Nanobody variants against the ParE protein of Rhodopseudomonas

The target is the plasmid stabilization system protein ParE from Rhodopseudomonas.

Target sequence: MKLRFTIRAAAELDEVLSSIERQSPQGAQHIKQRLFAVIALLRQYPQAGRLTNKAGLRRVVAYPYPYQIYYRAGDAEIVIHGVRHSARRPLSRPK

Starting nanobody, numbered sequentially along the chain: QVQLVESGGGSVQAGGSLRLSCVASGDTKKIKITGWFRQAPGKEREGVAALFTRIYSQYYADSVKGRFTVSLDNAKNTVYLQMNSLKPEDTALYYCAASREGTTGLFSEKGWAYWGQGTQVTVSA

Predicted complex (target, then binder):
Amino acid sequence: MKLRFTIRAAAELDEVLSSIERQSPQGAQHIKQRLFAVIALLRQYPQAGRLTNKAGLRRVVAYPYPYQIYYRAGDAEIVIHGVRHSARRPLSRPK
Amino acid sequence: QVQLVESGGGSVQAGGSLRLSCVASGDTKKIKITGWFRQAPGKEREGVAALFTRIYSQYYADSVKGRFTVSLDNAKNTVYLQMNSLKPEDTALYYCAASREGTTGLFSEKGWAYWGQGTQVTVSA
Repeated sequence: MKLRFTIRAAAELDEVLSSIERQSPQGAQHIKQRLFAVIALLRQYPQAGRLTNKAGLRRVVAYPYPYQIYYRAGDAEIVIHGVRHSARRPLSRPK
Repeated sequence: QVQLVESGGGSVQAGGSLRLSCVASGDTKKIKITGWFRQAPGKEREGVAALFTRIYSQYYADSVKGRFTVSLDNAKNTVYLQMNSLKPEDTALYYCAASREGTTGLFSEKGWAYWGQGTQVTVSA
């Protein structure tokens, strides 16, 4: 299953990682690794994320980090539509 | 300051292939986006391909999807454009470009800070 980022999602992810890197290059690397590990699981389990109020758009939290990944799953590809910081720390266990 | 130098342009028959190279020098660590633009005579410069360097996400104009591939060799500070199945309408001056800022208008020349001199690609029928 192919993975693609929308241009907006790529820009959002890059800004998230750049912001963290200014404070902690090692922290940015760990968060990048976790985000891509979660995305790799979505390629195997494309319906693992919770449906949002937008048609077909799903959301998953990249525990233990406070980042949400928004995506759509098609027949042949996963499209990442956004990567956003949670307003609060993520719940200890996503629903 | 970043300097970009293109090479690899030339003349080729329709259906042929060319590989463009763009060597970057200077303070390249802050480059977030790199890519390729082209300008045919009498037209505005238009984006062809772009790449976010940190996450290695590639984007293409619709007119070149499936035919062109942008890639990056970090060890050589070199961005490539592999152009396959070339058509006469691909004839243009091709520019390498780079930006330190993220942008959602990847295929508009606005927001790109650094430009090469251009390399000519000519595709004959």

All structures and outcomes here come from a structure prediction model, and none has been tested experimentally.

With K32H+G102S, predicted affinity rises sharply over the starting nanobody. In CDR1, Lys32 forms salt bridges with the target's Asp14 and Glu15, whereas His32 rests against Asp14 and hydrogen bonds to it. In CDR3, Ser102 adds hydrogen bonds to Asp14 and the backbone of target Ala11, where glycine made no lasting contact. Short polar side chains around Asp14 seem to outweigh the loss of the salt bridges and of a hydrogen bond from binder Arg54 to target Ser18. This variant becomes the working design.

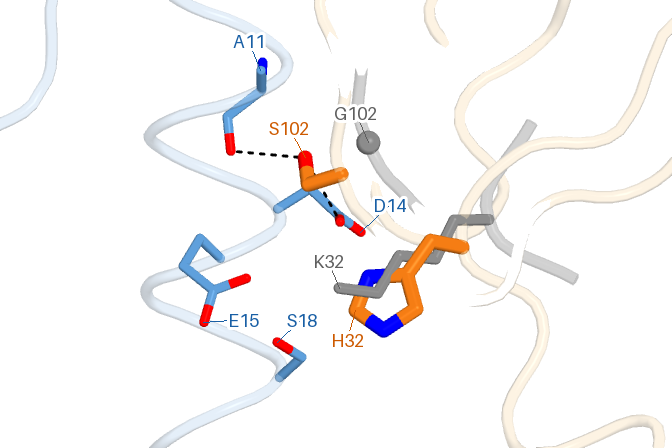
K32H+G102S beside target Ala11, Asp14, Glu15 and Ser18, with old side chains gray, new ones orange and target residues blue. The close-ups each come from a single predicted structure, whose polar contacts are dashed; some don't hold up in repeat predictions, and the text doesn't count them.

R100L+L106I, both in CDR3, comes out ahead in the prediction. Position 100 has no stable target contact with either side chain, Ile106 meets target Ile7 as leucine did, and binder Ser102 loses its bond to the Ala11 backbone. The contacts do not explain the gain. Both changes join the working design.

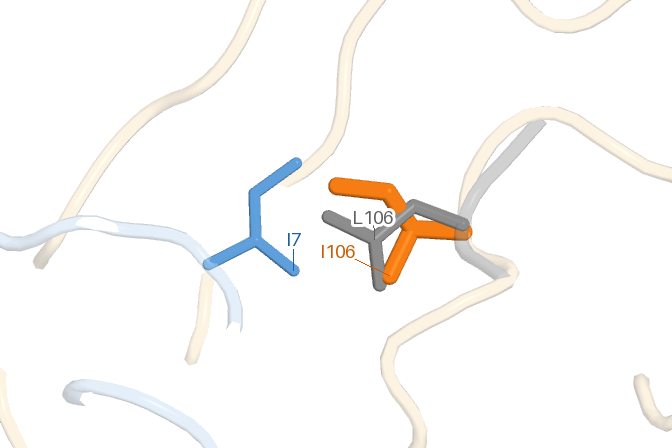
L106I beside target Ile7.

S102N+T104W is computed to be strongly unfavorable. Asn102 bonds to the target's Ala11 backbone but gives up serine's hydrogen bond to Asp14. Trp104 keeps threonine's contact with target Arg8 and loses Ile7. The larger side chains may fit poorly between CDR3 and the target helix, and neither is kept.

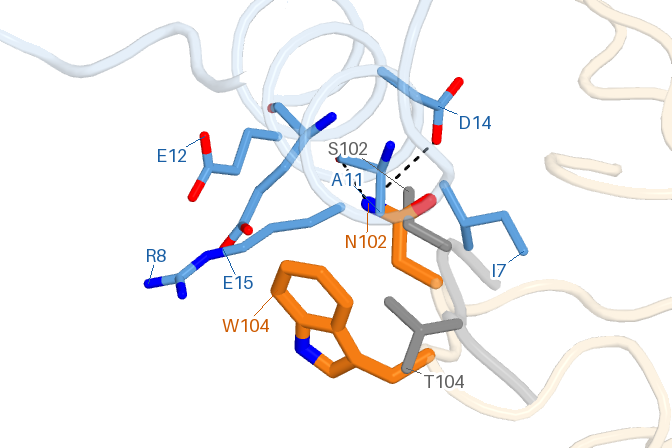
S102N+T104W with target Ile7, Arg8, Ala11, Asp14 and Glu15.

Y59F+S102G is a poorer predicted binder than the working design. In CDR2, Phe59 still lies against the target's Phe5, Thr6, Ile7 and Ala10, but lacks the hydroxyl that lets tyrosine bond to the backbone of Phe5 and Thr6. Gly102 retains only a backbone hydrogen bond to Asp14. Either missing hydroxyl could account for the decline, and both original residues stay.

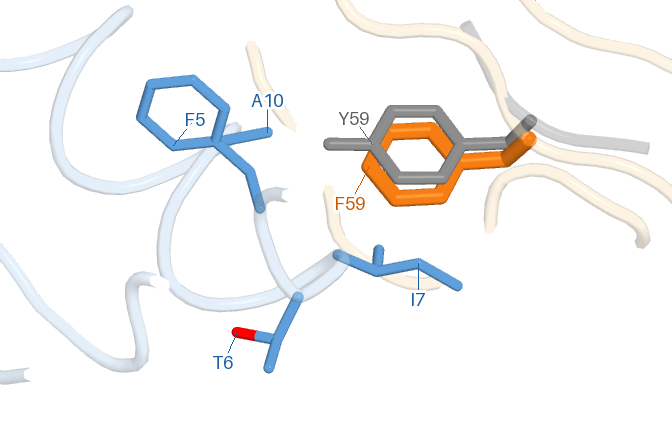
Y59F with target Phe5, Thr6, Ile7 and Ala10.

Predicted affinity falls steeply with R54K+I55T in CDR2, and no reliable pose emerges. In the working design, Arg54 forms salt bridges with target Asp14 and Glu21, lies along Leu17 and Ser18, and makes a backbone hydrogen bond with the target's Lys32. Ile55 sits against target Ala10 and Leu13. Lysine keeps the charge without arginine's broad bonding group, and threonine brings polarity to a hydrophobic patch; either may be costly.

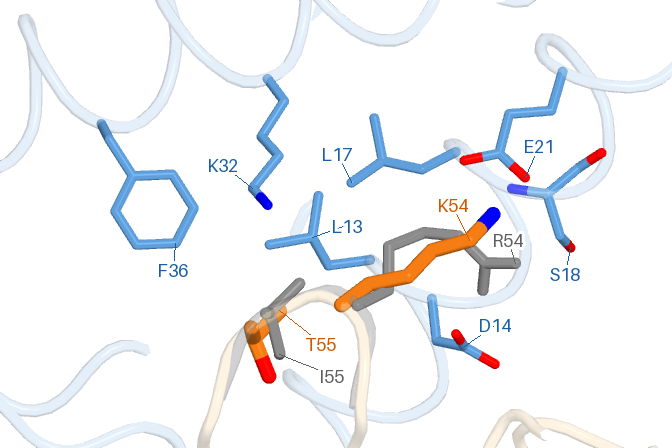
R54K+I55T laid onto the earlier pose, with target Leu13, Asp14, Leu17, Ser18, Glu21 and Lys32.

F52H+I55V comes out far behind in the prediction. Phe52 in CDR2 covers target Ala10, Ala11 and Asp14, and the more polar histidine loses Ala11. Val55 keeps Ala10 and Leu13 and adds Phe5 and Asp14. Binder Arg54 regains its hydrogen bond to Ser18 but loses its backbone bond with target Lys32, while Tyr59 loses its bond to Phe5. The smaller side chains appear to unsettle their CDR2 neighbors.

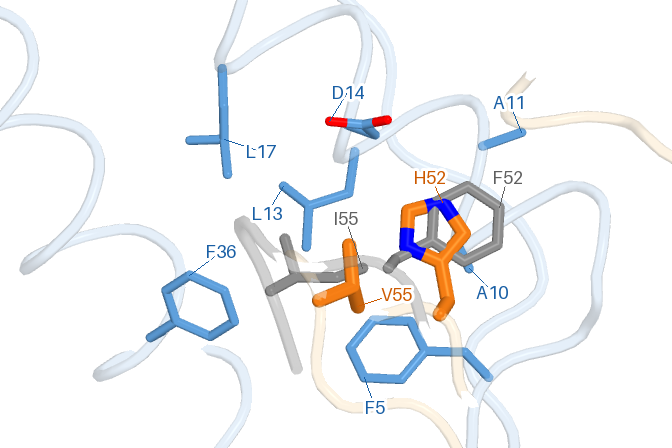
F52H+I55V with target Phe5, Ala10, Ala11, Leu13 and Asp14.

G105R+E109P leaves predicted affinity essentially unchanged. Neither CDR3 position holds a lasting contact with the target before or after, which probably explains why such different chemistry is tolerated. The working design stays as it is.

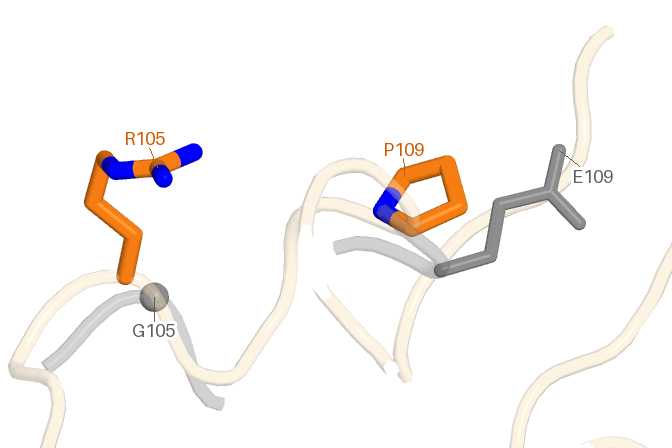
G105R+E109P, with no target residue near enough to be drawn.

The variant I55V+T104A is a much poorer predicted binder. Val55 touches target Phe5 and Phe36 as well as Ala10 and Leu13, but Ala104 loses threonine's hold on Ile7 and Arg8, and binder Phe52 no longer meets Asp14. Valine's additional neighbors need not mean a tighter fit, and alanine seems too short to support CDR3 on the helix.

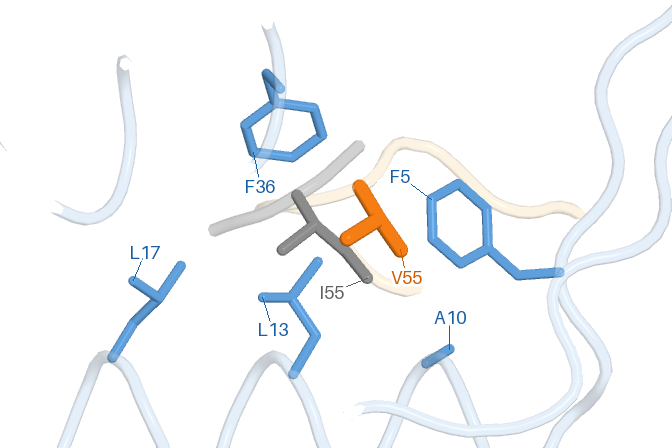
I55V with target Phe5, Ala10, Leu13 and Phe36.

For F52Y+S57R, predicted affinity drops greatly and the complex cannot be placed with confidence. Tyrosine adds a hydroxyl to the ring that covered target Ala10 and Ala11. Arginine puts a long, charged chain in CDR2 where Ser57 only grazed target Phe5 and Ala10. Both may suit this largely nonpolar surface poorly.

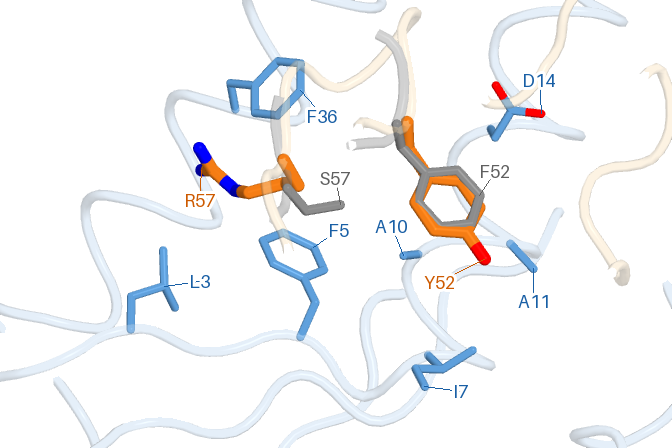
F52Y+S57R with target Phe5, Ile7, Ala10, Ala11 and Asp14.

F52L+T104F is computed to be highly unfavorable, with no dependable pose. Leucine is hydrophobic but lacks the flat face that Phe52 lays over the target's alanines. Phenylalanine at 104, like tryptophan earlier, may be too bulky for threonine's place beside target Ile7 and Arg8.

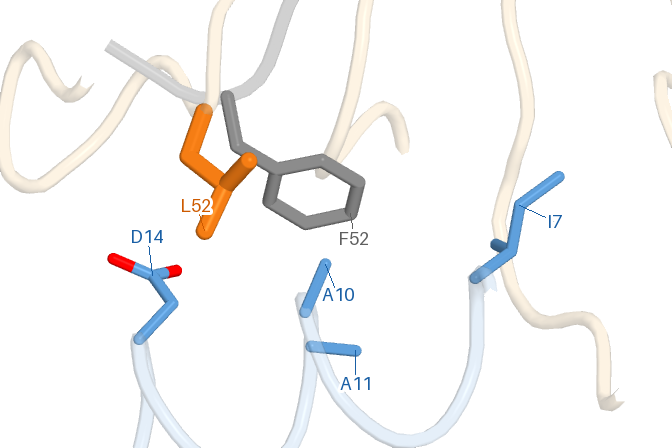
F52L with target Ile7, Ala10, Ala11 and Asp14.

S57K+T104P falls well behind in the prediction. Lys57 reaches target Phe5, but Pro104 loses Ile7 and Arg8. Binder Ser102 also loses its contact with Ala11 and its hydrogen bond to Asp14, although binder Thr103 now settles against Ala11 and Arg54 against Asp14. Proline's constrained backbone may have shifted CDR3.

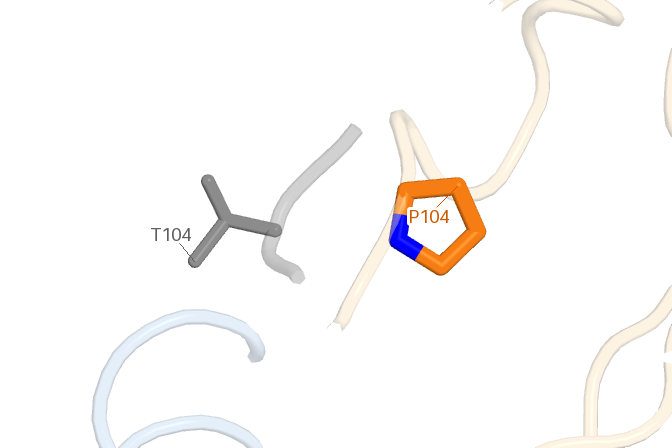
T104P with the old binder laid onto the new pose and no target residue near enough to be drawn.

With I55V+Y59L, predicted affinity is far lower and the binding position is uncertain. Valine shortens the side chain facing target Ala10 and Leu13. Leucine removes both the ring and the hydroxyl with which Tyr59 engages the target from Phe5 to Ala10, plausibly weakening CDR2 at both sites.

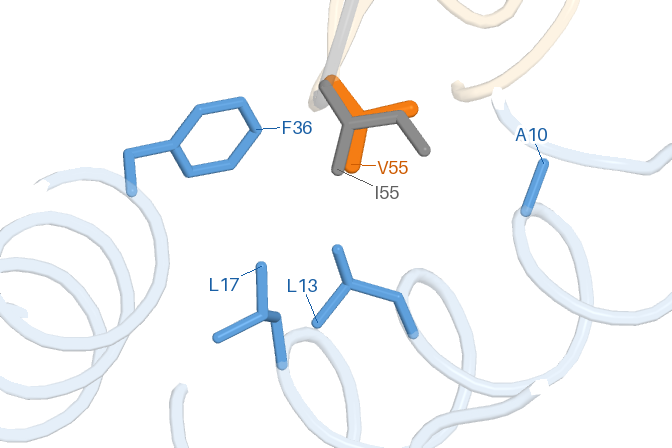
I55V laid onto the earlier pose, with target Ala10, Leu13, Leu17 and Phe36.

R54N+T103I is likewise a far poorer predicted binder. Asn54 keeps just a hydrogen bond to target Asp14, without arginine's salt bridges or its reach to Leu17, Ser18, Glu21 and Lys32. Binder Phe52 also loses Asp14. Position 103 in CDR3 only brushes the target with either side chain, so the loss of arginine is the likelier cause.

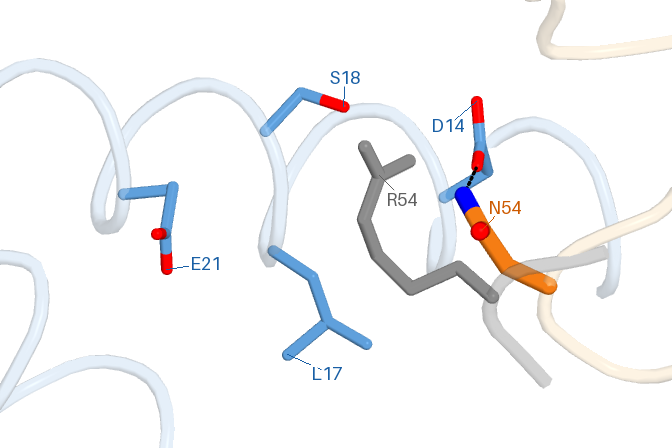
R54N with target Asp14, Leu17, Ser18 and Glu21.

The prediction places I55K+T104M far behind and yields no trustworthy pose. Lysine would bring a charge to the hydrophobic site at target Ala10 and Leu13. Methionine replaces the compact, branched threonine at Ile7 and Arg8 with a long, flexible chain, which may add to the penalty.

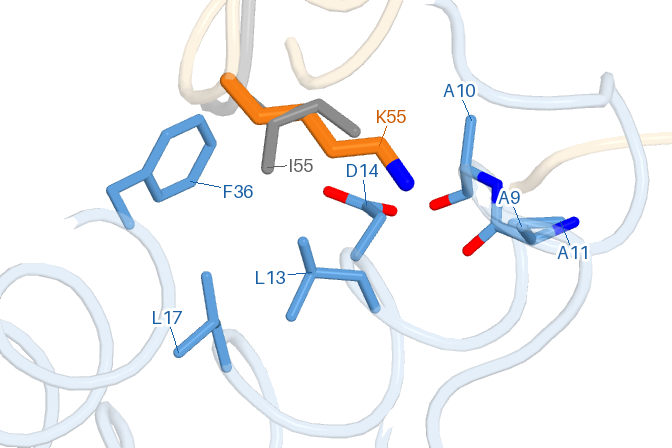
I55K laid onto the earlier pose, with target Ala10, Leu13, Leu17 and Phe36.

R54K+Y59T lowers predicted affinity by a wide margin, and the nanobody adopts a different pose. Lys54 now lies against target Tyr45 and makes a backbone hydrogen bond with Arg34, while Thr59 skims Ala48. Neither keeps its former partners, suggesting that the arginine and tyrosine together help fix the original placement.

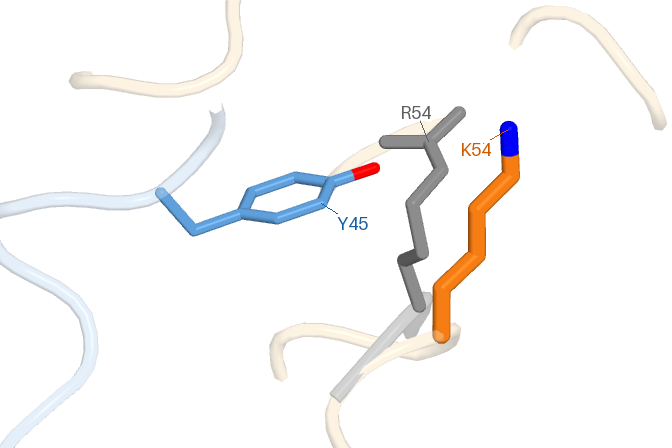
R54K beside target Tyr45, with the old binder laid onto the new pose.

F52N+I55A is computed to be very unfavorable, and its pose is unresolved. Polar asparagine and small alanine remove much of the hydrophobic surface that covered target Ala10, Ala11 and Leu13, probably leaving that patch poorly buried.

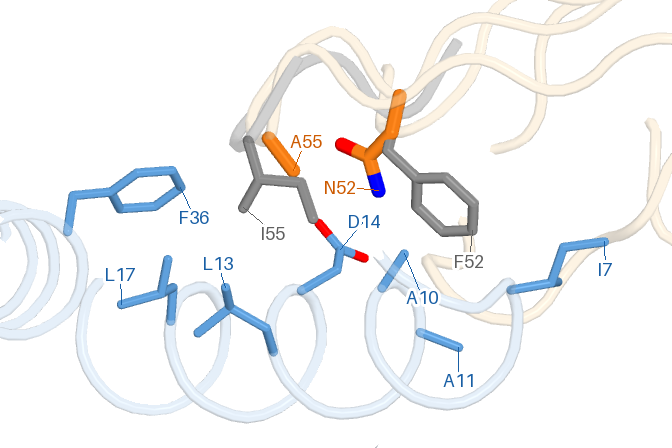
F52N+I55A laid onto the earlier pose, with target Ala10, Ala11, Leu13 and Asp14.

Predicted affinity also falls sharply with F52L+I55V, again without a reliable pose. Both side chains facing target Ala10, Ala11 and Leu13 remain hydrophobic but are smaller. This suggests that the patch needs the right volume and shape as well as nonpolar character.

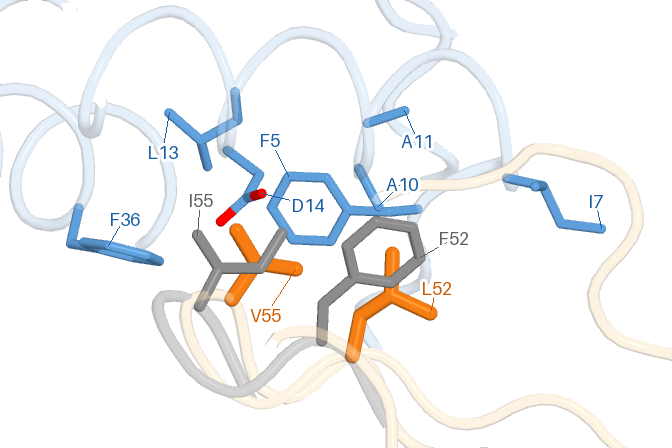
F52L+I55V with target Phe5, Ala10, Ala11, Leu13 and Phe36.

I55T+Y59L comes out far behind in the prediction, with no well-defined complex. Threonine keeps isoleucine's branching but offers a hydroxyl to target Ala10 and Leu13, and the leucine side chain cannot reproduce tyrosine's bonds to the backbone of Phe5 and Thr6. Either mismatch could be responsible, and the working design is retained.

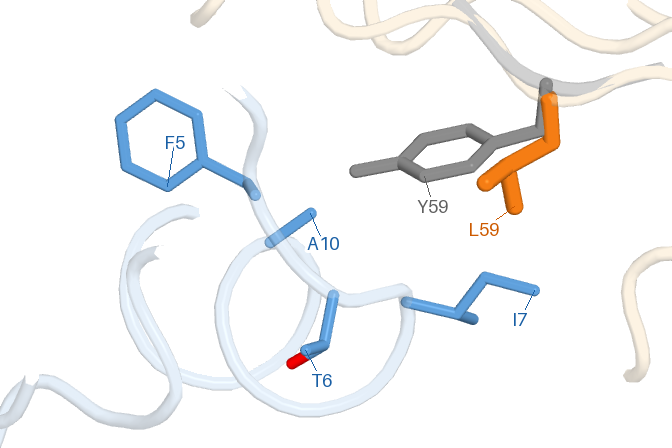
Y59L laid onto the earlier pose, with target Phe5, Thr6, Ile7 and Ala10.

T34V+S57I is a better predicted binder. Ile57 sits against target Phe5, which serine only grazed, and plausibly extends the hydrophobic surface of CDR2. Position 34 in CDR1 has no stable target contact as threonine or valine, though an indirect contribution cannot be excluded. Both changes are kept.

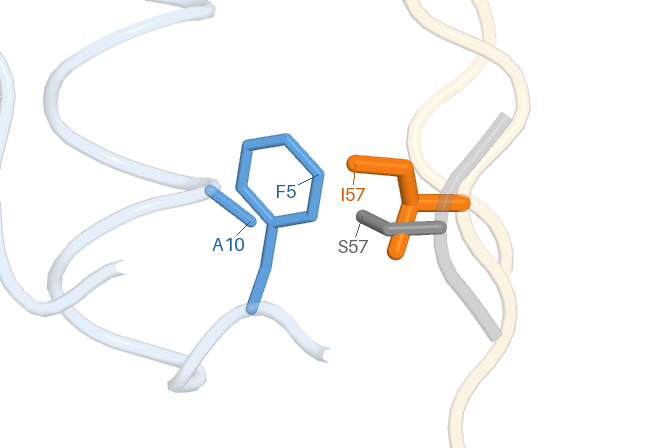
S57I with target Phe5 and Ala10.

This variant is the best design overall, carrying K32H+T34V+S57I+R100L+G102S+L106I. Its predicted affinity is far above that of the starting nanobody, and its interface is modelled with confidence. In this complex, binder Ile55 also reaches target Phe36, and Ser102 also bonds to the backbone of Glu15.

Final sequence: QVQLVESGGGSVQAGGSLRLSCVASGDTKKIHIVGWFRQAPGKEREGVAALFTRIYIQYYADSVKGRFTVSLDNAKNTVYLQMNSLKPEDTALYYCAASLESTTGIFSEKGWAYWGQGTQVTVSA

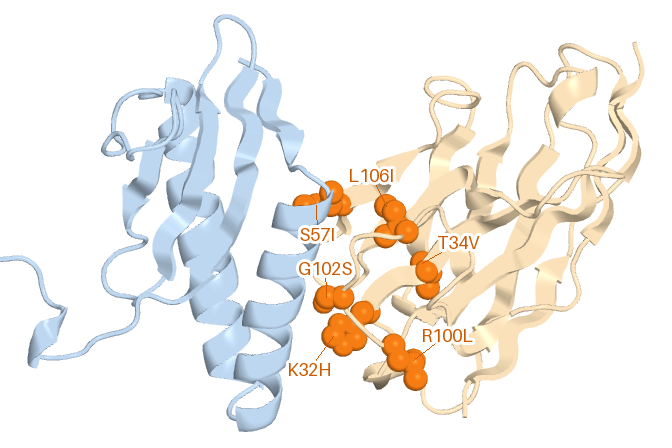
The final complex, with the target pale blue, the binder pale orange and the side chains that differ from the start as orange spheres.

The predictions favor a binder that covers the target's nonpolar patch at Phe5, Ile7, Ala10, Ala11, Leu13 and Phe36 while bonding to the acidic residues beside it. CDR2 carries most of this interface, with a phenyl ring at 52, isoleucines at 55 and 57, a tyrosine at 59 that bonds to the target backbone, and an arginine at 54 spanning Asp14 and Glu21. The binder's His32 and Ser102 supply short hydrogen bonds to Asp14, while a compact threonine at 104 and an aliphatic residue at 106 hold CDR3 against Ile7.

The predictions disfavor smaller or more polar residues at 52 and 55, a charge at 57, replacement of Arg54, Tyr59 or Ser102, and alanine, proline or a large side chain at 104, whereas 105 and 109 appear permissive. Because the changes were made in pairs, these preferences for individual positions remain inferences.